Researcher: The target is a KOW domain-containing protein from Bradyrhizobium: MSGSTQTNPRFPPGSRIQVKPTAGPRLAGKTGRVVGVGYYPKSLRVVLDGSKAPITLHADYVVVIDE

The starting nanobody, numbered sequentially, is: EVQLVESGGGLVQPGGSLRLSCAASGFTIDDHYWIHWVRRAPGKGEELVARISARFGYTYYADSVKGRFTISADISKNTAYLQMNSLRVEDTAVYYCARSDWFDIDSDGTTGFDHWGQGTLVTVSS

Here is the predicted structure of the unmutated complex.
Amino acid sequence: MSGSTQTNPRFPPGSRIQVKPTAGPRLAGKTGRVVGVGYYPKSLRVVLDGSKAPITLHADYVVVIDE
Amino acid sequence: EVQLVESGGGLVQPGGSLRLSCAASGFTIDDHYWIHWVRRAPGKGEELVARISARFGYTYYADSVKGRFTISADISKNTAYLQMNSLRVEDTAVYYCARSDWFDIDSDGTTGFDHWGQGTLVTVSS
Repeated sequence: MSGSTQTNPRFPPGSRIQVKPTAGPRLAGKTGRVVGVGYYPKSLRVVLDGSKAPITLHADYVVVIDE
Repeated sequence: EVQLVESGGGLVQPGGSLRLSCAASGFTIDDHYWIHWVRRAPGKGEELVARISARFGYTYYADSVKGRFTISADISKNTAYLQMNSLRVEDTAVYYCARSDWFDIDSDGTTGFDHWGQGTLVTVSS
């Protein structure tokens, strides 16, 4: 299934996010920026701080944070 | 201790069917994990076959298996399944199940999967 080219209005590209504890111990608390929507419903493409490549996170696992 | 144990492999003729099982222990399959089926044919690298997020009900299939294979999960048994129909000689491989966190599944497979089963052999031959 091809991915969506649309944005998520709750998480527009550039949004600062933090990963919730419910995403597990490896990712919990990490911060990053939204770069787009993911392939799956309600998923986001995110570049975590210190990472070079985007990853896909379900929106239920992130919160928007202020800089 | 996290473990994944595959079963259900065997010898089958082209056009036949098999169902593989991946019994998980040490974690629940409906948590923040993906379960993947990966295959390795003799003399070839790894190929992602299918993956499932049991928590959200999302699935993915490689183009080579779409319409023939179905991945599923039974949360009460903590087990994922790969139903393989219309099998072809080129499906011959060792099939592994593997686990990853919710992150980019397009990343390098060796960096994303933190636990692997021992594999189960599927041979498709007349």

Modeller: All structures and binding changes here come from a model's assessment of each variant's predicted interface, not from measurement.

Researcher: What does the first trial, R51I/Y58D/W102Y/D104L, do?

Modeller: It gives a predicted loss. In the starting binder, Arg51 hydrogen-bonds to target Tyr40, Tyr58 and Trp102 lie against target His58, and Asp104 forms a salt bridge with target Arg45. The variant has no reliable placement, so the cause is unclear.

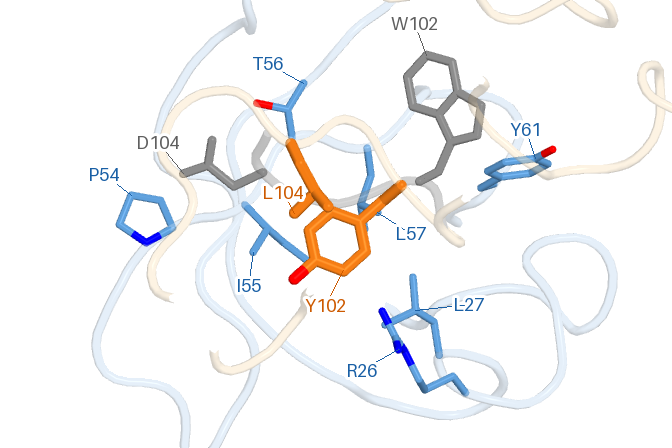
W102Y/D104L near target Ile55, Leu57 and Tyr61, with old side chains gray, new ones orange and target residues blue. Throughout, dashed lines are the polar contacts of just the one model drawn; the description keeps to bonds found in a majority of the models.

Researcher: And D101P/F103Y/G109S/T111S?

Modeller: Computed binding goes down. Binder Asp101 and Phe103 both meet target Arg26, and proline cannot keep the aspartate's salt bridge. That may contribute, though the new contacts are uncertain.

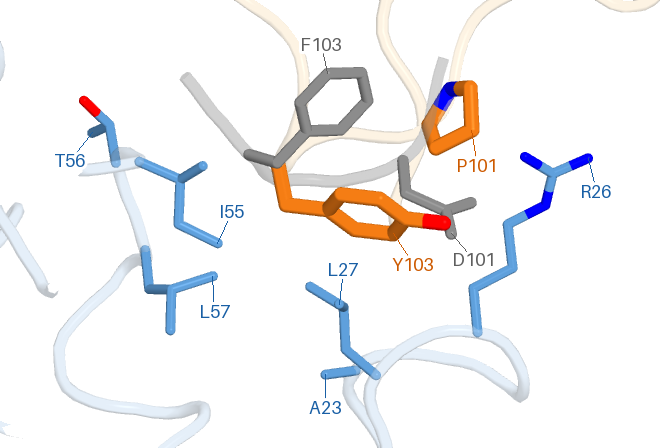
F103Y/D101P beside target Ala23, Arg26 and Leu27.

Researcher: What about R51V/D101Q/F103Q/I105L?

Modeller: It is predicted to bind worse, so the start remains the working design. The glutamines remove a charge and an aromatic ring beside target Arg26, and valine cannot keep the hydrogen bond to target Tyr40. No dependable structure shows which matters.

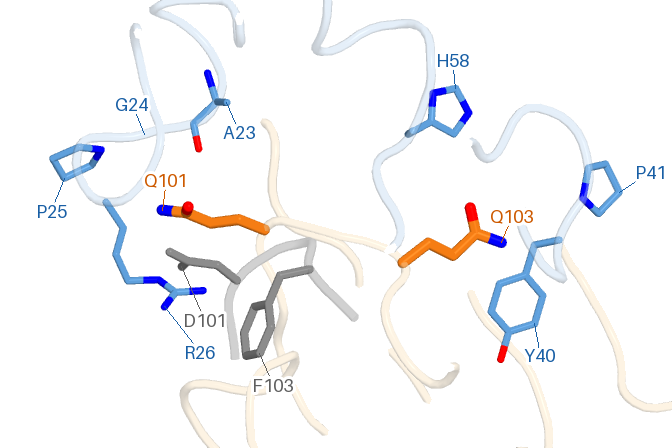
D101Q/F103Q with target Gly24, Pro25 and Arg26.

Researcher: How does S53F/F103Y/I105L/D106E fare?

Modeller: It brings a large predicted gain and becomes the working design. Binder Phe53 reaches target Tyr61, where serine makes no steady contact. Binder Tyr103 keeps target Arg26 and adds Leu27, Leu48 and Ile55. Unlike isoleucine, binder Leu105 rests along the target's Thr56, Leu57 and His58 strand, bonding backbone to backbone with Thr56. Binder Asp106 only grazes target Tyr39, whereas the longer glutamate hydrogen-bonds to its backbone and to target Thr56. Together these probably outweigh the losses, which include binder Asp101's salt bridge.

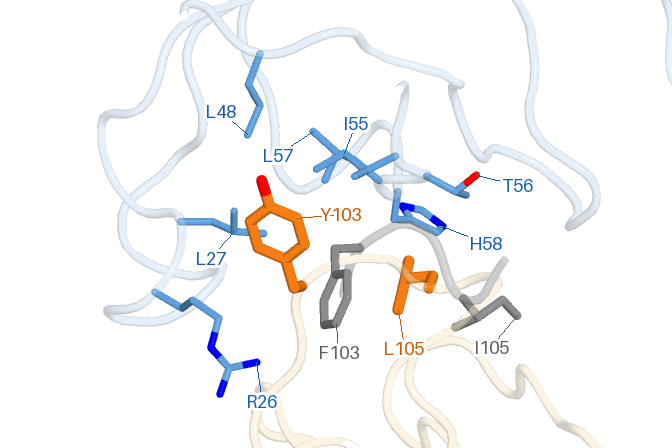
F103Y/I105L among target Arg26, Leu27, Thr56 and His58.

Researcher: What happens with D101Y/W102P/G112D/F113V?

Modeller: Computed binding goes up, and these edits carry forward. Binder position 101 moves from target Arg26 to Gly24 and Pro25, a surface suited to a flat ring. The new binder Asp112 forms a salt bridge with target Arg26. Binder Pro102 still touches target Ala23 and Tyr61, but gives up tryptophan's hydrogen bond and its reach to target Leu27 and Leu57. Binder Val113 makes no steady contact. The restored charge pair may help, but no edit is isolated.

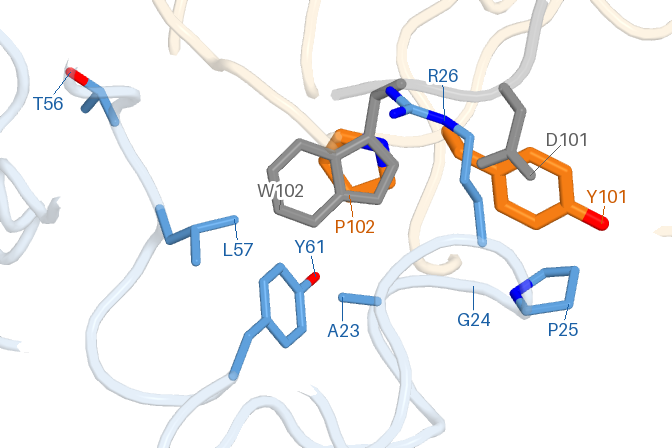
W102P/D101Y near target Ala23, Gly24, Pro25 and Tyr61.

Researcher: And F53S/Y103F/E106D/D112G?

Modeller: This is expected to be a much weaker binder. The reversions remove the ring against target Tyr61 and the charge facing target Arg26, and shorten the binder's acid at 106. Binder Tyr103 now hydrogen-bonds to the backbone of target Arg26, so its hydroxyl may matter too. The variant's own contacts are unresolved.

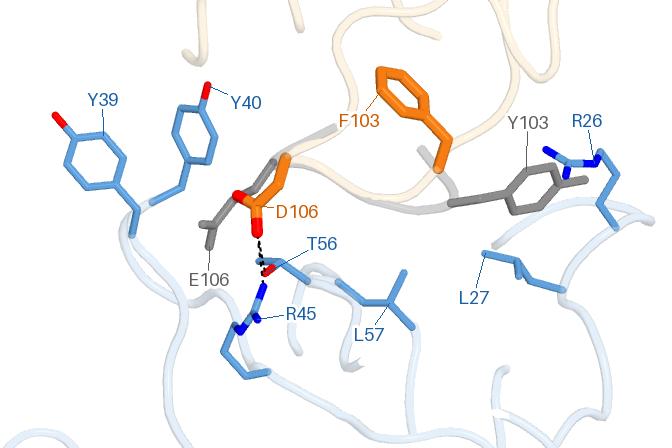
Y103F/E106D with target Arg26, Tyr39 and Thr56.

Researcher: What does R51K/F56P/Y58W/Y103W give?

Modeller: A large predicted loss. Proline removes binder Phe56's ring from target His58 and Tyr61. Binder Tyr58 hydrogen-bonds to target His58 and the Pro41 backbone, and bulkier tryptophans may not reproduce either tyrosine's bonds. Without a trustworthy structure, that remains inference.

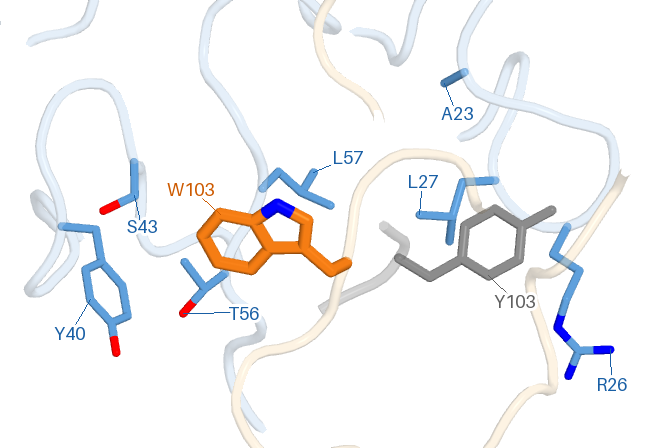
Y103W beside target Ala23, Arg26 and Leu27.

Researcher: How about Y103F/L105I/E106D/D112N?

Modeller: Computed binding falls steeply. These conservative edits remove a hydroxyl and a charge that both engage target Arg26, and reshape the side chains against target Thr56. The variant cannot be placed with confidence, but the result suggests that chemical resemblance is not enough here.

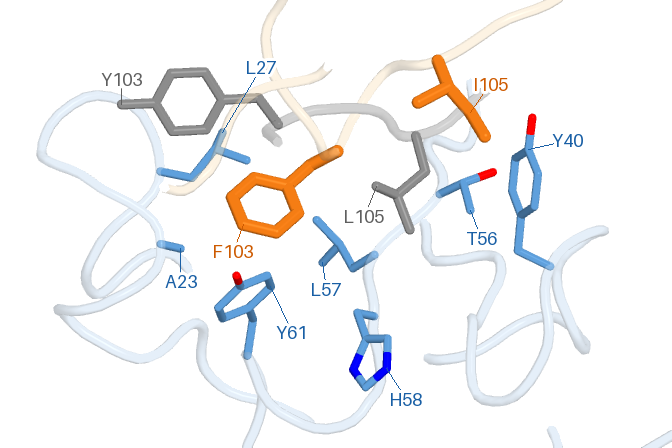
Y103F/L105I near target Leu27, Thr56 and Leu57.

Researcher: And Y101I/Y103R/D104Y/L105N?

Modeller: It is predicted to bind much worse. Its geometry is uncertain, but binder Arg103 would bring a like charge near target Arg26, Tyr104 cannot form a salt bridge with target Arg45, and Asn105 puts a polar group where leucine covers the target strand.

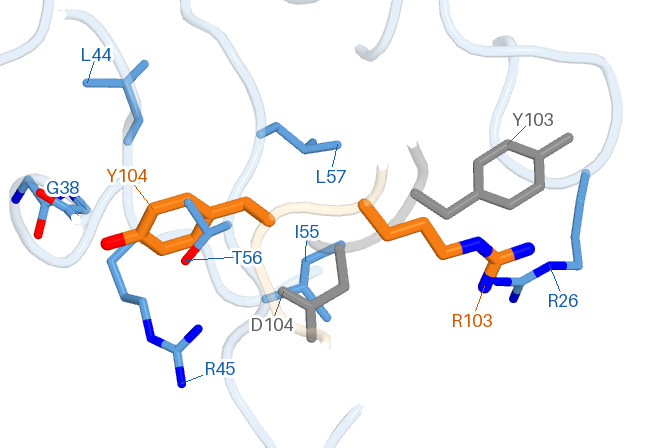
Y103R/D104Y overlaid on the working design's pose, with target Arg26, Arg45 and Ile55.

Researcher: What comes of H32F/R55V/T59W/D104M?

Modeller: The predicted loss is large. Binder His32 hydrogen-bonds to target Tyr61, which a phenylalanine side chain cannot do, and methionine removes the acid facing target Arg45. Binder Arg55 only brushes target Tyr61, while binder Thr59 bonds through its backbone to target Tyr40. No reliable new contacts explain the result.

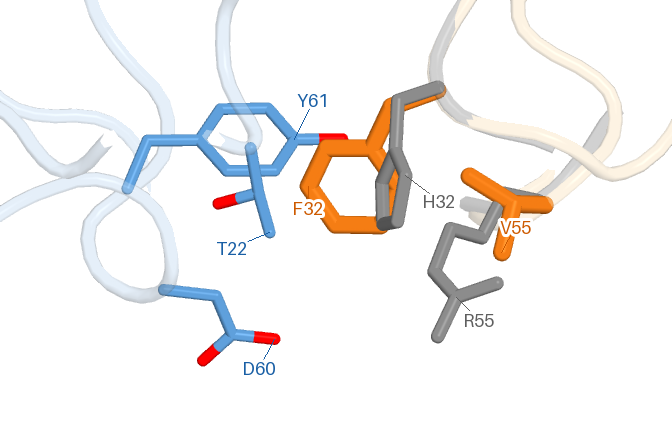
H32F/R55V overlaid on the working design's pose, with target Thr22, Asp60 and Tyr61.

Researcher: What about T28S/E106D/D108P/T110I?

Modeller: It is expected to be a weaker binder. Binder Asp106 keeps glutamate's hydrogen bonds to target Tyr39 and Thr56 but no longer lies against target Tyr40, so the extra methylene may supply useful packing. The other edited positions have no steady contact before or after, though proline could alter the loop.

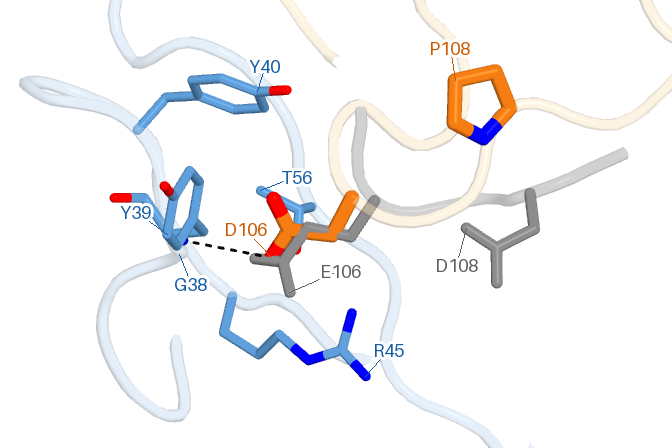
E106D/D108P beside target Tyr39, Tyr40 and Thr56.

Researcher: And F53S/R55W/P102Y/L105T?

Modeller: Computed binding drops sharply. Binder Phe53, Arg55 and Pro102 all border target Tyr61, so shrinking one and enlarging the others may spoil that fit. Threonine also offers the target strand less nonpolar surface than leucine. Where this variant sits is unclear.

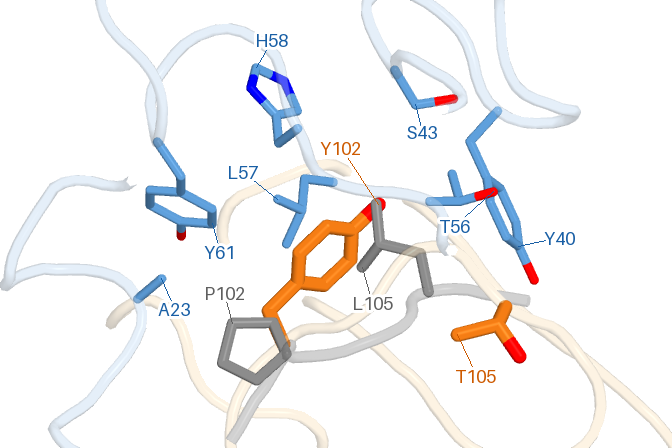
L105T/P102Y overlaid on the working design's pose, with target Thr56, His58 and Tyr61.

Researcher: How does H32T/Y58L/D104H/E106H do?

Modeller: It is predicted to bind far worse. Leucine lacks the ring and hydroxyl that binder Tyr58 presents to target Pro41 and His58, and histidines replace both acids bonded to target Thr56. That polar network probably suffers, although no firm structure confirms it.

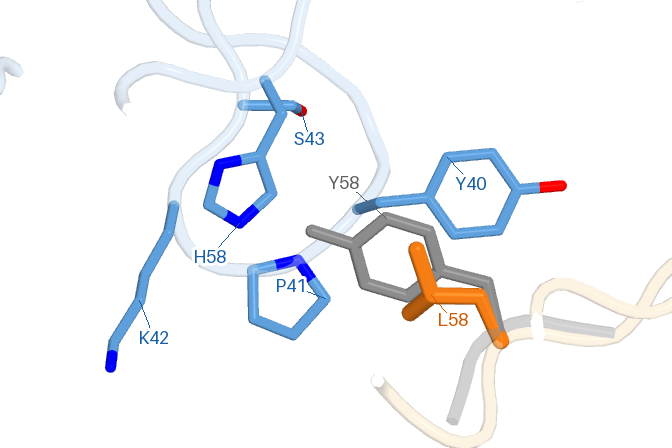
Y58L overlaid on the working design's pose, with target Tyr40, Pro41 and His58.

Researcher: What about R51I/F56H/Y101Q/E106T?

Modeller: It gives a large predicted loss. Threonine is probably too short to span target Tyr39, Tyr40 and Thr56 as glutamate does, and glutamine removes the ring over target Pro25. The new arrangement is too uncertain to say more.

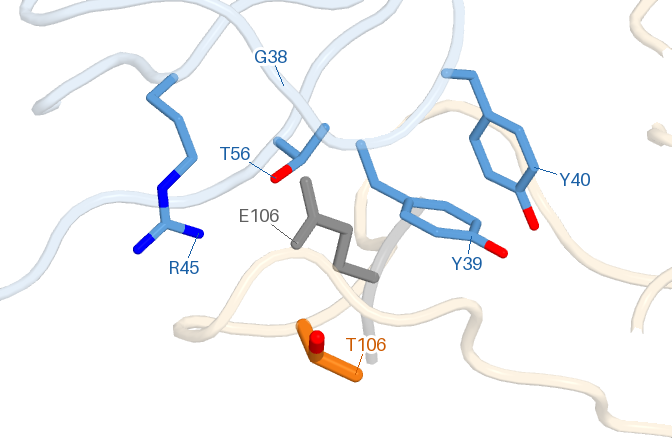
E106T near target Tyr39, Tyr40 and Thr56.

Researcher: And W34F/Y103F/L105I/E106D?

Modeller: This is expected to be a far weaker binder, leaving the working design as it stands after the fifth trial. Binder Phe103 loses the hydrogen bond to target Arg26's backbone, Asp106 keeps only its bond to target Thr56, and Phe34 loses tryptophan's contact with target Tyr40. Binder Ile105 retains leucine's contacts. Elsewhere, binder Tyr58 loses its bond to target His58, and binder Asp104 its salt bridge. The missing hydrogen bonds are a plausible cause.

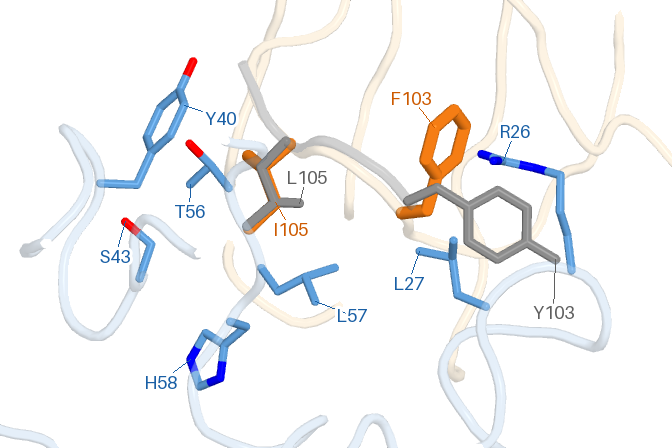
Y103F/L105I among target Arg26, Leu27, Thr56 and His58.

Researcher: What does D30S/W34F/G109S/T110I do?

Modeller: It is predicted to bind better and becomes the working design. None of the new residues touches the target steadily, and binder position 34 again leaves target Tyr40. Binder Tyr101 takes over target Ala23 from binder Pro102, while the salt bridge to target Arg45 disappears. These contacts do not explain the gain, but they suggest that both the tryptophan and that bridge are dispensable.

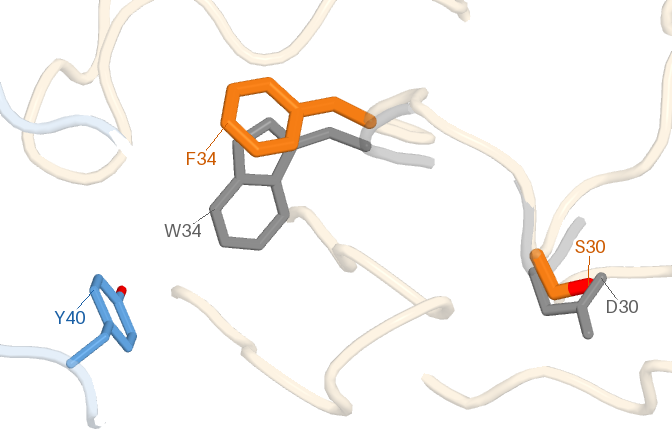
W34F/D30S with target Tyr40.

Researcher: Which design is best overall?

Modeller: This last one, predicted to bind far better than the start, with a confidently modelled interface. It combines the edits of the fourth, fifth and sixteenth trials: EVQLVESGGGLVQPGGSLRLSCAASGFTISDHYFIHWVRRAPGKGEELVARIFARFGYTYYADSVKGRFTISADISKNTAYLQMNSLRVEDTAVYYCARSYPYDLESDSITDVDHWGQGTLVTVSS

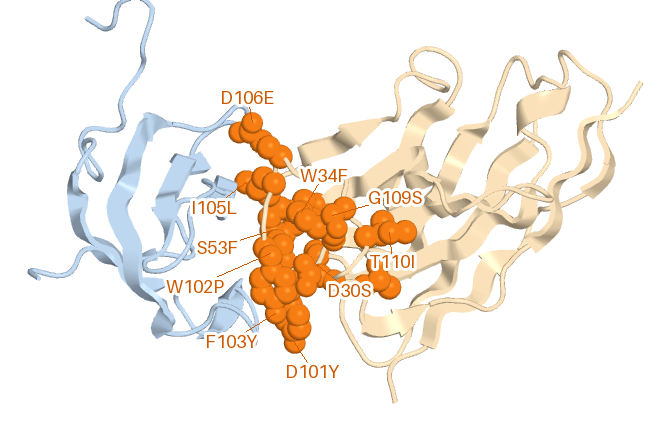
The whole final complex, with the target pale blue, the binder pale orange and side chains that differ from the start as orange spheres.

Researcher: What does this target want from a binder?

Modeller: The predictions favor a CDR3 loop lying along the target strand around Thr56. On the binder, that means a small hydrogen-bonding Asp104, a nonpolar Leu105, and Glu106, long enough to reach target Tyr40 as well as Tyr39. Around target Ala23 to Leu27, they favor the binder's aromatic Tyr101, hydroxyl-bearing Tyr103 and acidic Asp112, which pairs with target Arg26. Binder His32, Phe53, Phe56 and Pro102 set rings around target Tyr61, while binder Tyr58 both packs and hydrogen-bonds at target Pro41 and His58.

They disfavor designs that shorten binder Glu106, replace Tyr58, Tyr103 or Asp104, make position 105 polar, or remove the charge at 112. Because every trial combines edits, each single-position preference is an inference.